Substitutions in a minibinder against an Acetivibrio STAS/SEC14 protein

The target, a STAS/SEC14 domain-containing protein from Acetivibrio (possibly one domain of it): MTNDTIKRETLLENDAATLWYYPDYGIIHHKIHKFIMGDKFKEVMLTGAEYFEKKNCKKWLSDNKNSSALRKVDVDWGKENWKPIMIKAGWKYWAVVMPDLMAGKLTMRSIIEYYKERNVTVEIFDDVDLALKWLMEND

The starting binder, a 79-residue minibinder: SEESDEDISEETLERAEELIDAADEILDAIFRSGSLSEEQKKEALEEFERFWDAMDNLEDLEALAEALEEARRLYEAIR

Backbone model:
């Protein structure tokens, strides 16, 4: 996946999600492993946003390949609580690996459309390695 | 007021995930259909709005399952 020269730190890991930080590139990278909601979703997103702001990151990688649909209430929570932190921190690039499930694709399409209107450059992938490479190449 | 997530058992989460997987089978069939018109696909997908709304309250899995069956019935009627 990553080569031996790319440093990353695990910030959080549980059955529903893993969160990494890449200090040399200012990337926060989350991977969702299964259906996630509520407190576990909030913890992943807020921990990532806290580090994004603290470390002055500009790049977020969402790896949703194995994820499920998100509840409307969780998406709305993100707009109200996660988005303000990210925008204030100067978020510029969002790489999104799309879910395999159609239910997940439909949820992510709506979220992506919402955030494209907020001056974030979004690119969609089906491969996390390509997503990471794209983020590493943008300034 | 919001209740703590302590009221949502692992059994409930597993059942919810099963219902989402079942919904996905129908959604995938709608998107892959060669016989549905674009208008029919739109109507079938719009029927899932009650399902997405019901997902916000997993303490009521019966409502979620009912919303799934309504969406399934529409799809079966038009396929």
């Amino acid at each position: 996946m990553t080569n031996d020269t790319i440093k990353r730190e695990t910030l959080l890991e549980n059955d529903a999600a893993t969160l990494w930080y890449y200090p040399d590139y200012g990337i926060i990278h989350h991977k969702i492993h299964k259906f996630i909601m509520g407190d576990k979703f909030k913890e992943v997103m807020l921990t990532g946003a806290e580090y994004f702001e603290k470390k002055n990151c500009k790049k977020w990688l969402s790896d949703n390949k194995n994820s499920s649909a998100l509840r409307k209430v969780d998406v709305d929570w993100g707009k109200e609580n996660w988005k303000p932190i990210m925008i204030k921190a100067g978020w510029k690039y969002w790489a999104v690996v799309m879910p395999d499930l159609m239910a997940g694709k439909l949820t992510m399409r709506s979220i992506i459309e919402y955030y494209k209107e907020r001056n974030v450059t979004v690119e969609i992938f089906d491969d996390v390695d390509l997503a990471l490479k794209w983020l590493m190449e943008n300034d | 007021s919001e209740e703590s997530d302590e009221d949502i058992s692992e059994e409930t989460l597993e059942r919810a995930e099963e219902l989402i997987d079942a919904a996905d089978e129908i959604l995938d069939a709608i998107f892959r259909s060669g016989s549905l018109s674009e208008e029919q696909k739109k109507e079938a997908l719009e029927e899932f709005e009650r399902f997405w709304d019901a997902m916000d309250n997993l303490e009521d899995l019966e409502a979620l399952a009912e919303a799934l069956e309504e969406a399934r019935r529409l799809y079966e009627a038009i396929r």

The site includes the target's F35 to D39, S67 to V73 and D100 to T107 stretches, which offer nonpolar side chains, exposed backbone and the positive charges of R71 and K72. All structures and outcomes here are computed predictions, not laboratory measurements. Each step alters the template, meaning the best design so far, and is compared with it. Substitutions are always in the binder.

1. Q: Is the A16->G/F51->Y variant predicted to bind more weakly than the template, or more strongly? A: Much more weakly, the prediction says. Neither A16 in helix 1 nor F51 in helix 2 touches the target consistently, yet the variant cannot be placed with confidence. Contacts do not explain this, though glycine may destabilize the helix. The starting design remains the template.

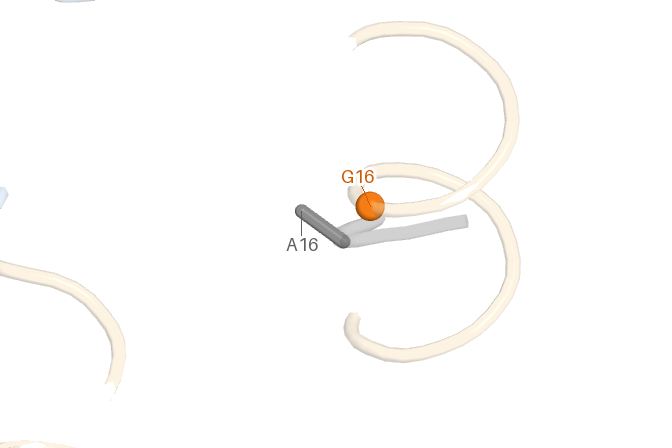
A16->G, with no target residue near enough to draw; close-ups show old side chains in gray, new ones in orange and target residues in blue. These views use one predicted model apiece and draw its polar contacts as dashes; the description keeps to bonds found in a majority of the models.

2. Q: Should I20->F/D24->Y/F31->Y be avoided? A: Yes, predicted binding drops sharply. In the template's helix 1, I20 rests on target F35, F31 lies against target M102 and L106, and D24 hydrogen-bonds to the backbone of target M102 and A103. No reliable complex emerges for the variant. Two new rings may crowd the interface, and tyrosine lacks the carboxylate that suits backbone NH groups.

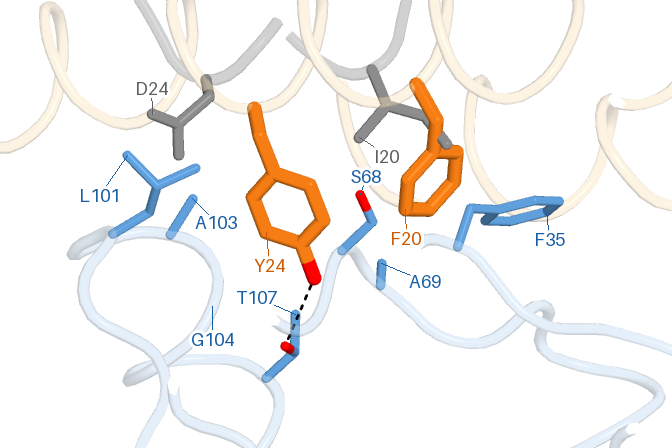
D24->Y and I20->F near target F35, S68, L101 and A103.

3. Q: How does D5->E/D24->S compare with the template in predicted affinity? A: It falls far short in the prediction. D5, in the N-terminal loop, hydrogen-bonds to the backbone of target D39, but neither E5 nor S24 holds a contact. The binder shifts, and its L27 leaves target M102, A103 and L106. Serine may be too short to anchor helix 1 there.

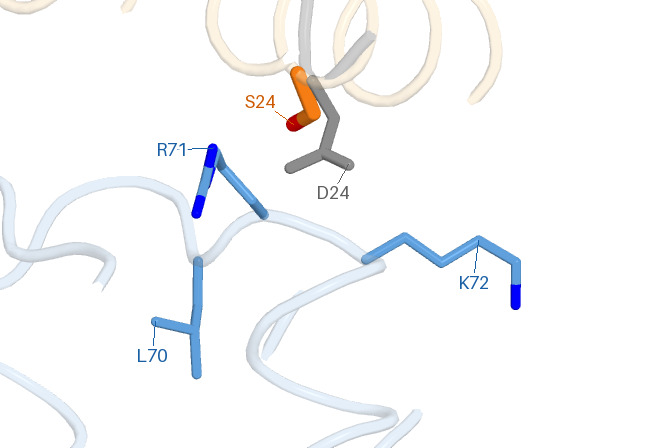
D24->S with target L70, R71 and K72, the old binder laid onto the new pose.

4. Q: Does D24->N/L58->I show enhanced computed affinity over the template? A: No, predicted affinity is greatly diminished. N24 keeps target L101 and the backbone bond to A103 but loses M102. I58, in the loop after helix 2, meets target F35 and M37 just as leucine does, while binder L13 loses M37. Removing the charge at 24 is a plausible cause, although isoleucine's branching could also matter.

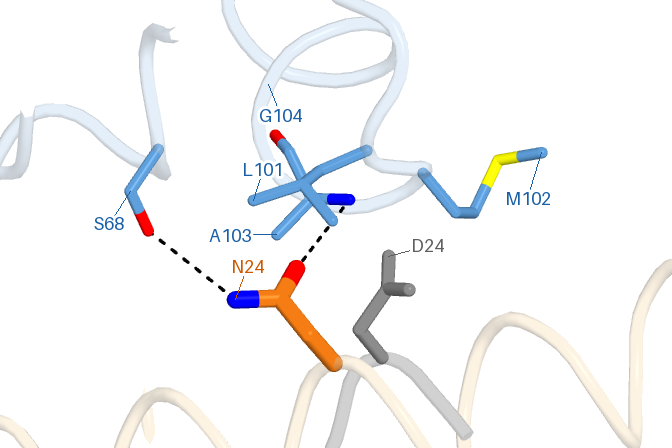
D24->N beside target S68, L101, M102 and A103.

5. Q: Is D24->L/L58->W expected to bind more weakly or more strongly? A: Far more weakly, most likely: the model finds no convincing placement. Leucine's side chain cannot make the hydrogen bonds that D24 forms with the target backbone, and tryptophan may be too large for L58's place against target F35 and M37.

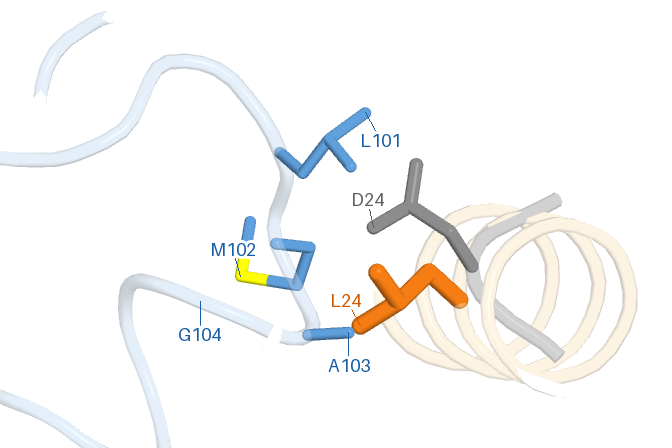
D24->L near target L101 to G104, the variant laid onto the earlier design's pose.

6. Q: Should E17->K/F31->Y be avoided? A: Yes, predicted binding drops, though less steeply than in earlier steps. K17 in helix 1 keeps glutamate's contact with target F35 but brings a positive charge near target K34. Y31 retains target M102 and loses L106. Charge repulsion and a hydroxyl on a nonpolar patch could each contribute.

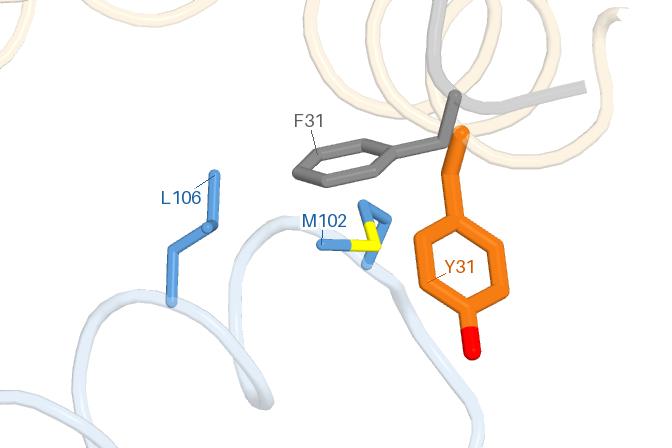
F31->Y beside target M102 and L106.

7. Q: How does F31->Y/L45->M/L58->Y compare with the template? A: Its predicted affinity falls far short, and its position on the target is uncertain. L45 in helix 2 only grazes target L106, whereas F31 and L58 both rest on nonpolar target side chains. Two tyrosines may fit those patches poorly, but no single substitution can be blamed.

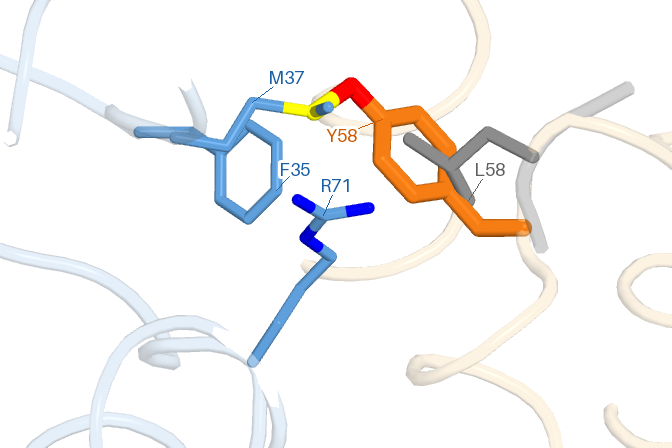
L58->Y near target F35, M37 and R71.

8. Q: Does E14->A/R32->K/A63->P show enhanced modelled affinity? A: Yes, predicted affinity is enhanced. None of the old residues has a lasting target contact, nor do A14 in helix 1 and P63 in helix 3. K32 in helix 1, however, hydrogen-bonds to the backbone of target D100, as suits an amine facing a carbonyl. The binder shifts: D5 gains a salt bridge to target R71, D28 meets target L101, and D24 trades its bond to target M102 for one to S68, while E17 leaves target F35. The credit cannot be divided, and all three substitutions enter the template.

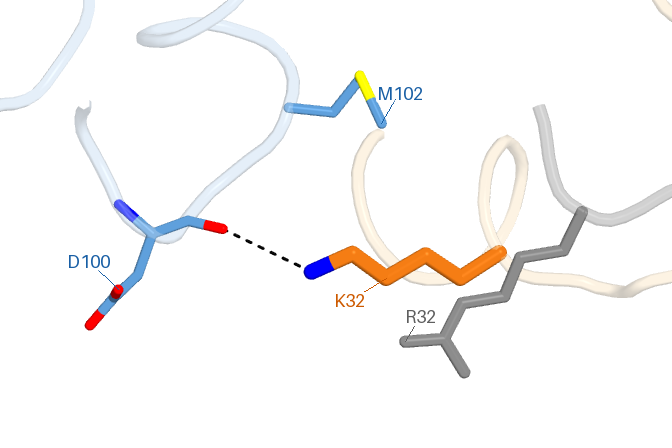
R32->K beside target D100 and M102.

9. Q: Is D28->Q/L58->H predicted to bind more weakly or more strongly? A: Much more weakly, by the prediction, and no dependable binding mode appears. D28 in helix 1 now touches target L101 and hydrogen-bonds to the backbone of M102, an arrangement that longer, neutral glutamine may not reproduce. Histidine also puts a polar ring where L58 meets target F35 and M37.

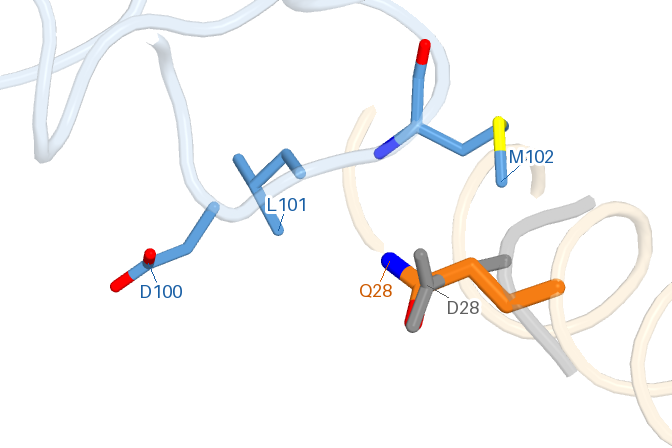
D28->Q near target D100, L101 and M102.

10. Q: Should D24->E/F51->Y be avoided? A: No, it boosts predicted binding. D24 hydrogen-bonds to target S68 and touches L101; E24 instead lies against S68 and A103 and bonds to the backbone of A69. The extra methylene seems to extend its reach while preserving the charge. Y51 only brushes target A69 and A103, where F51 sits against A103. Neither substitution is tested alone, and both join the template. Tyrosine's acceptability here also casts suspicion on the glycine in step 1.

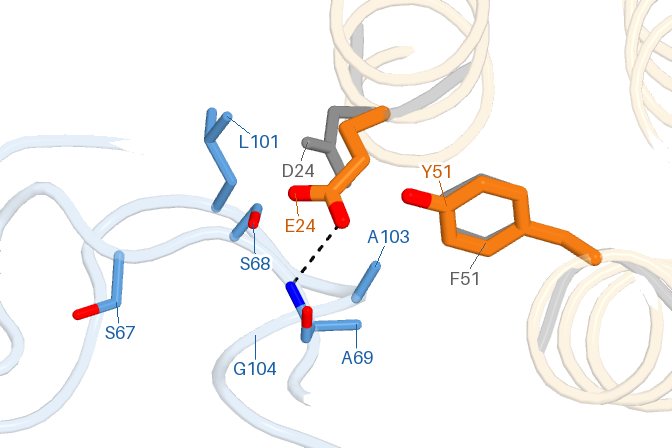
D24->E and F51->Y near target S68, A69, L101 and A103.

11. Q: How does E6->D/D56->Q compare with the template? A: It falls far short in predicted affinity. D6, in the N-terminal loop, stays near the like-charged target D39. The larger change is in helix 2, where D56 hydrogen-bonds to target R71 and the backbone of K72 and V73, whereas Q56 merely skims L70 to K72. Binder E49 also loses its salt bridge to target K72, and W52 its bond to target L70. A short carboxylate probably suits this backbone better than a long amide.

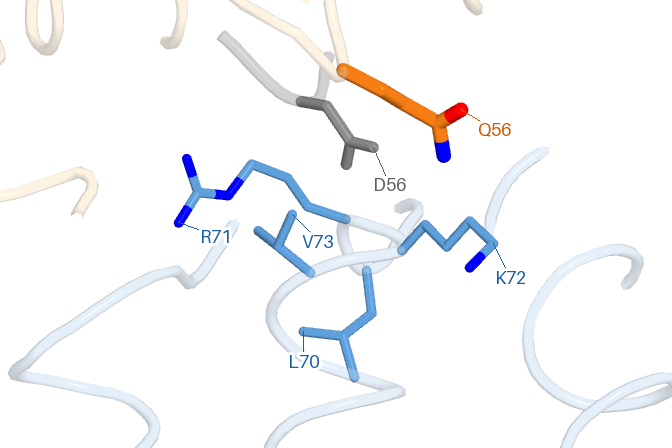
D56->Q beside target L70, R71, K72 and V73.

12. Q: Does D5->Q/E24->V/K32->Y show enhanced computed affinity? A: No, it is predicted to be greatly diminished. Q5 still touches target R71 but loses the salt bridge and the backbone bonds to target G38 and D39. V24 rests on target L101 and A103 without bonding to A69, and Y32 swaps the bond to target D100 for contact with M102. The added nonpolar contact apparently cannot replace the polar links.

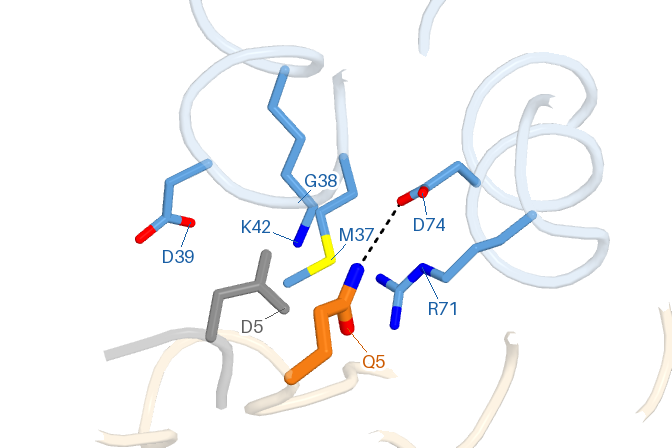
D5->Q near target G38, D39 and R71.

13. Q: Is D5->S/E49->S expected to bind more weakly or more strongly? A: Probably neither; the predictions are roughly equal. Neither serine holds onto the target, so D5's backbone bonds disappear, along with the salt bridges from D5 to target R71 and E49 to target K72. These links seem dispensable, perhaps because water competes for them, which points suspicion in steps 3 and 12 away from position 5. The template stays unchanged.

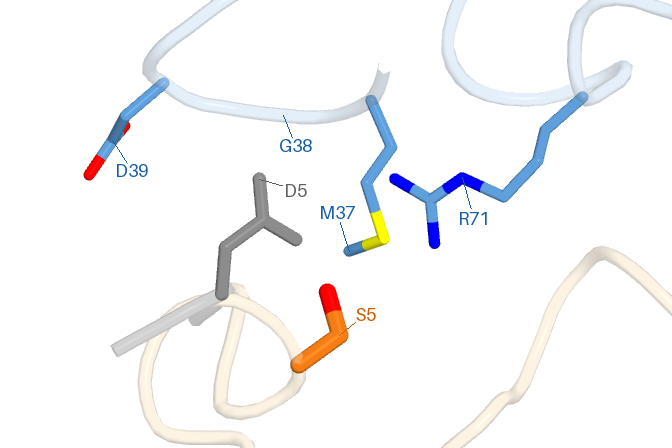
D5->S near target G38, D39 and R71.

14. Q: Should E6->R/E49->A be avoided? A: Not necessarily; its predicted effect is neutral. R6 turns a like-charge encounter with target D39 into a salt bridge, while A49 gives up the bridge to target K72. The effects may cancel, but step 13 suggests that both are simply small. Neither substitution is carried forward.

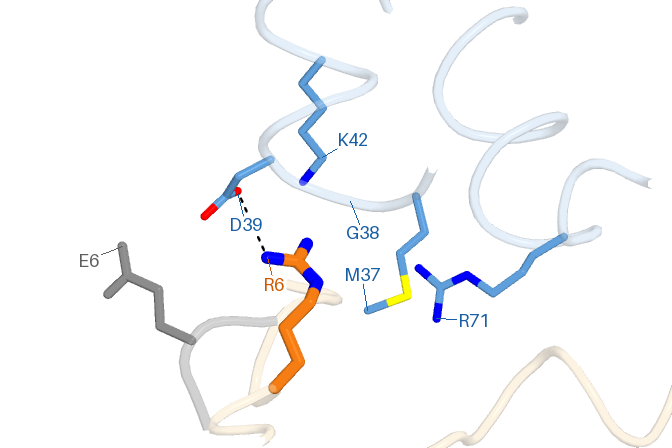
E6->R near target D39, K42 and R71, the old binder laid onto the new pose.

15. Q: How does D5->H/W52->Y/D56->Q compare with the template? A: It falls far short in predicted binding, with no trustworthy docking. W52 in helix 2 hydrogen-bonds to the backbone of target L70 and lies against K72 and T107, a geometry tyrosine may not match. D5's bonds to target G38, D39 and R71 have looked expendable, so disturbing W52 and D56, which grip the same stretch of target, is the likelier cause.

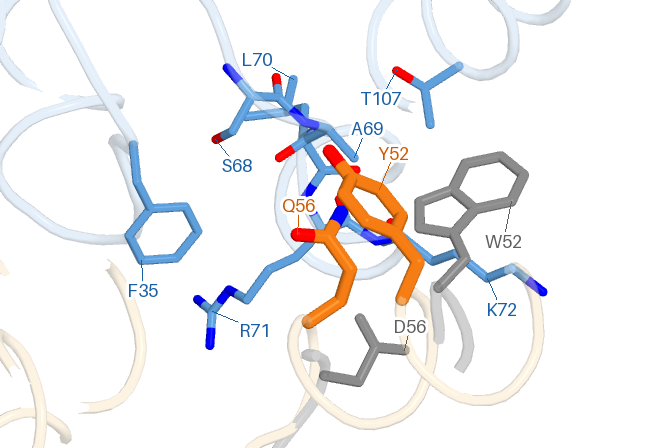
W52->Y and D56->Q near target L70, R71, K72 and T107, the variant laid onto the earlier design's pose.

16. Q: Does I20->A/E24->F show enhanced predicted affinity? A: No, computed affinity is greatly diminished. A20 still touches target F35, though with a smaller side chain. F24 spreads across target F35, S68, A69 and A103 but cannot keep the hydrogen bond to A69. Binder K32 and D56 also lose bonds to target D100 and R71, respectively. A broad ring appears to be a poor substitute for the carboxylate.

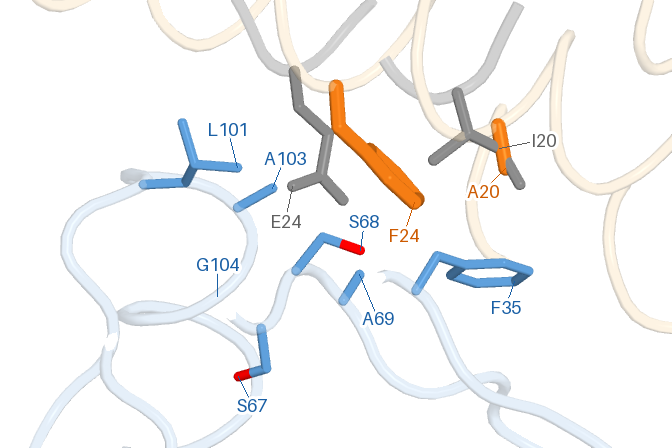
E24->F and I20->A near target F35, S68, A69 and A103.

17. Q: Is E2->K/F48->N/M55->R predicted to bind more weakly or more strongly? A: Far more weakly, according to the prediction. K2, near the N-terminus, loses only faint contacts with target D39 and K42. In helix 2, N48 keeps target A103 but loses L106, and R55 gains a backbone bond to target A69 while giving up methionine's contacts with F35 and R71. Polar side chains probably cover these nonpolar surfaces poorly.

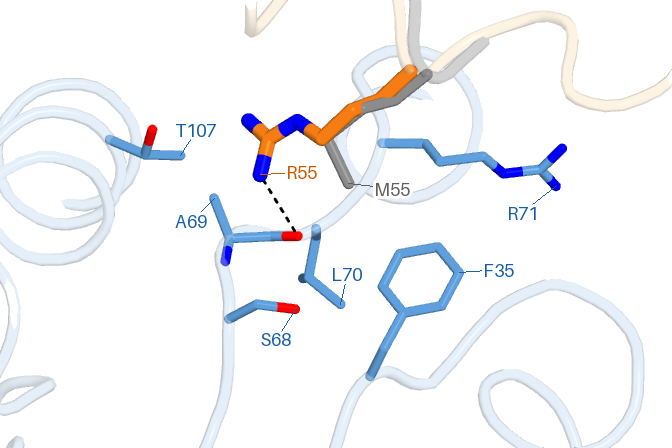
M55->R near target F35, A69 and R71.

18. Q: Should E24->V/K32->G/F48->Y be avoided? A: Yes, predicted binding drops sharply, and no credible complex is found. Valine and glycine cannot supply the side-chain hydrogen bonds to target A69 and D100, and glycine may loosen helix 1. Tyrosine adds a hydroxyl where F48 meets target A103 and L106. Any of these could contribute.

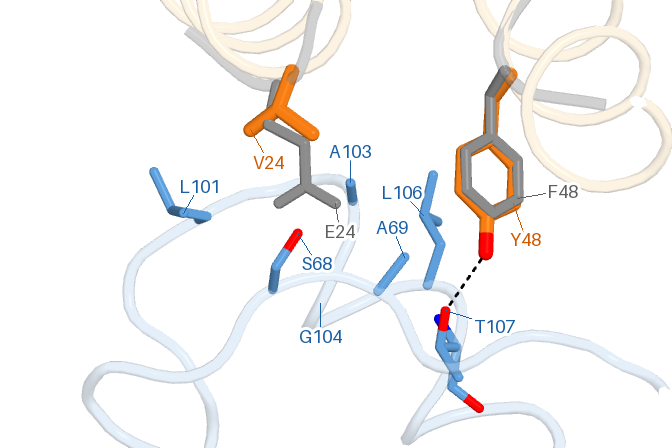
E24->V and F48->Y near target S68, A69, A103 and L106.

The best design overall is the template from step 10, carrying E14->A/D24->E/R32->K/F51->Y/A63->P. It is predicted to bind far better than the start, with a confidently modelled interface.

Its sequence: SEESDEDISEETLARAEELIDAAEEILDAIFKSGSLSEEQKKEALEEFERYWDAMDNLEDLEPLAEALEEARRLYEAIR

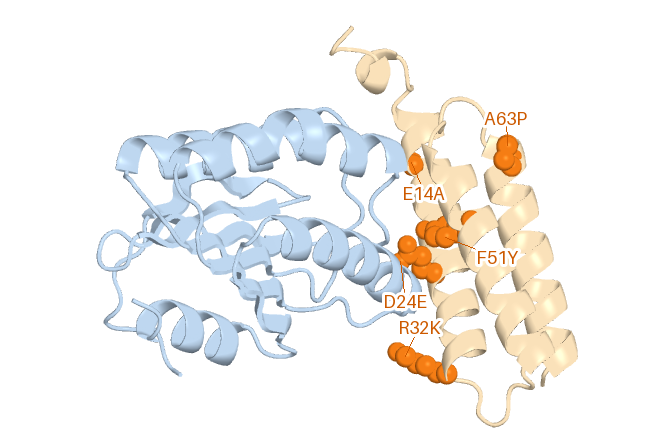
The whole final complex, with the target pale blue, the binder pale orange and the side chains that differ from the start as orange spheres.

Because substitutions come in groups, what this target wants from a binder has to be inferred. The predictions favor carboxylates that meet the target's backbone: glutamate at binder position 24 for target A69, aspartate at 28 for M102, and aspartate at 56 for K72 and V73. Every variant with a non-acidic residue at one of these positions fares far worse. Binder K32 and W52 add hydrogen bonds to the backbone of target D100 and L70.

Around these links, the predictions favor nonpolar side chains of the existing shapes: binder I20, M55 and L58 on target F35, with L58 also covering M37, and binder F31 and F48 on the patch formed by target M102, A103 and L106. The salt bridges from binder positions 5, 6 and 49 appear optional. The predictions argue against glycine in helix 1, against polar or bulkier residues on the nonpolar patches, and above all against trading a backbone-binding carboxylate for an amide or a hydrophobic side chain.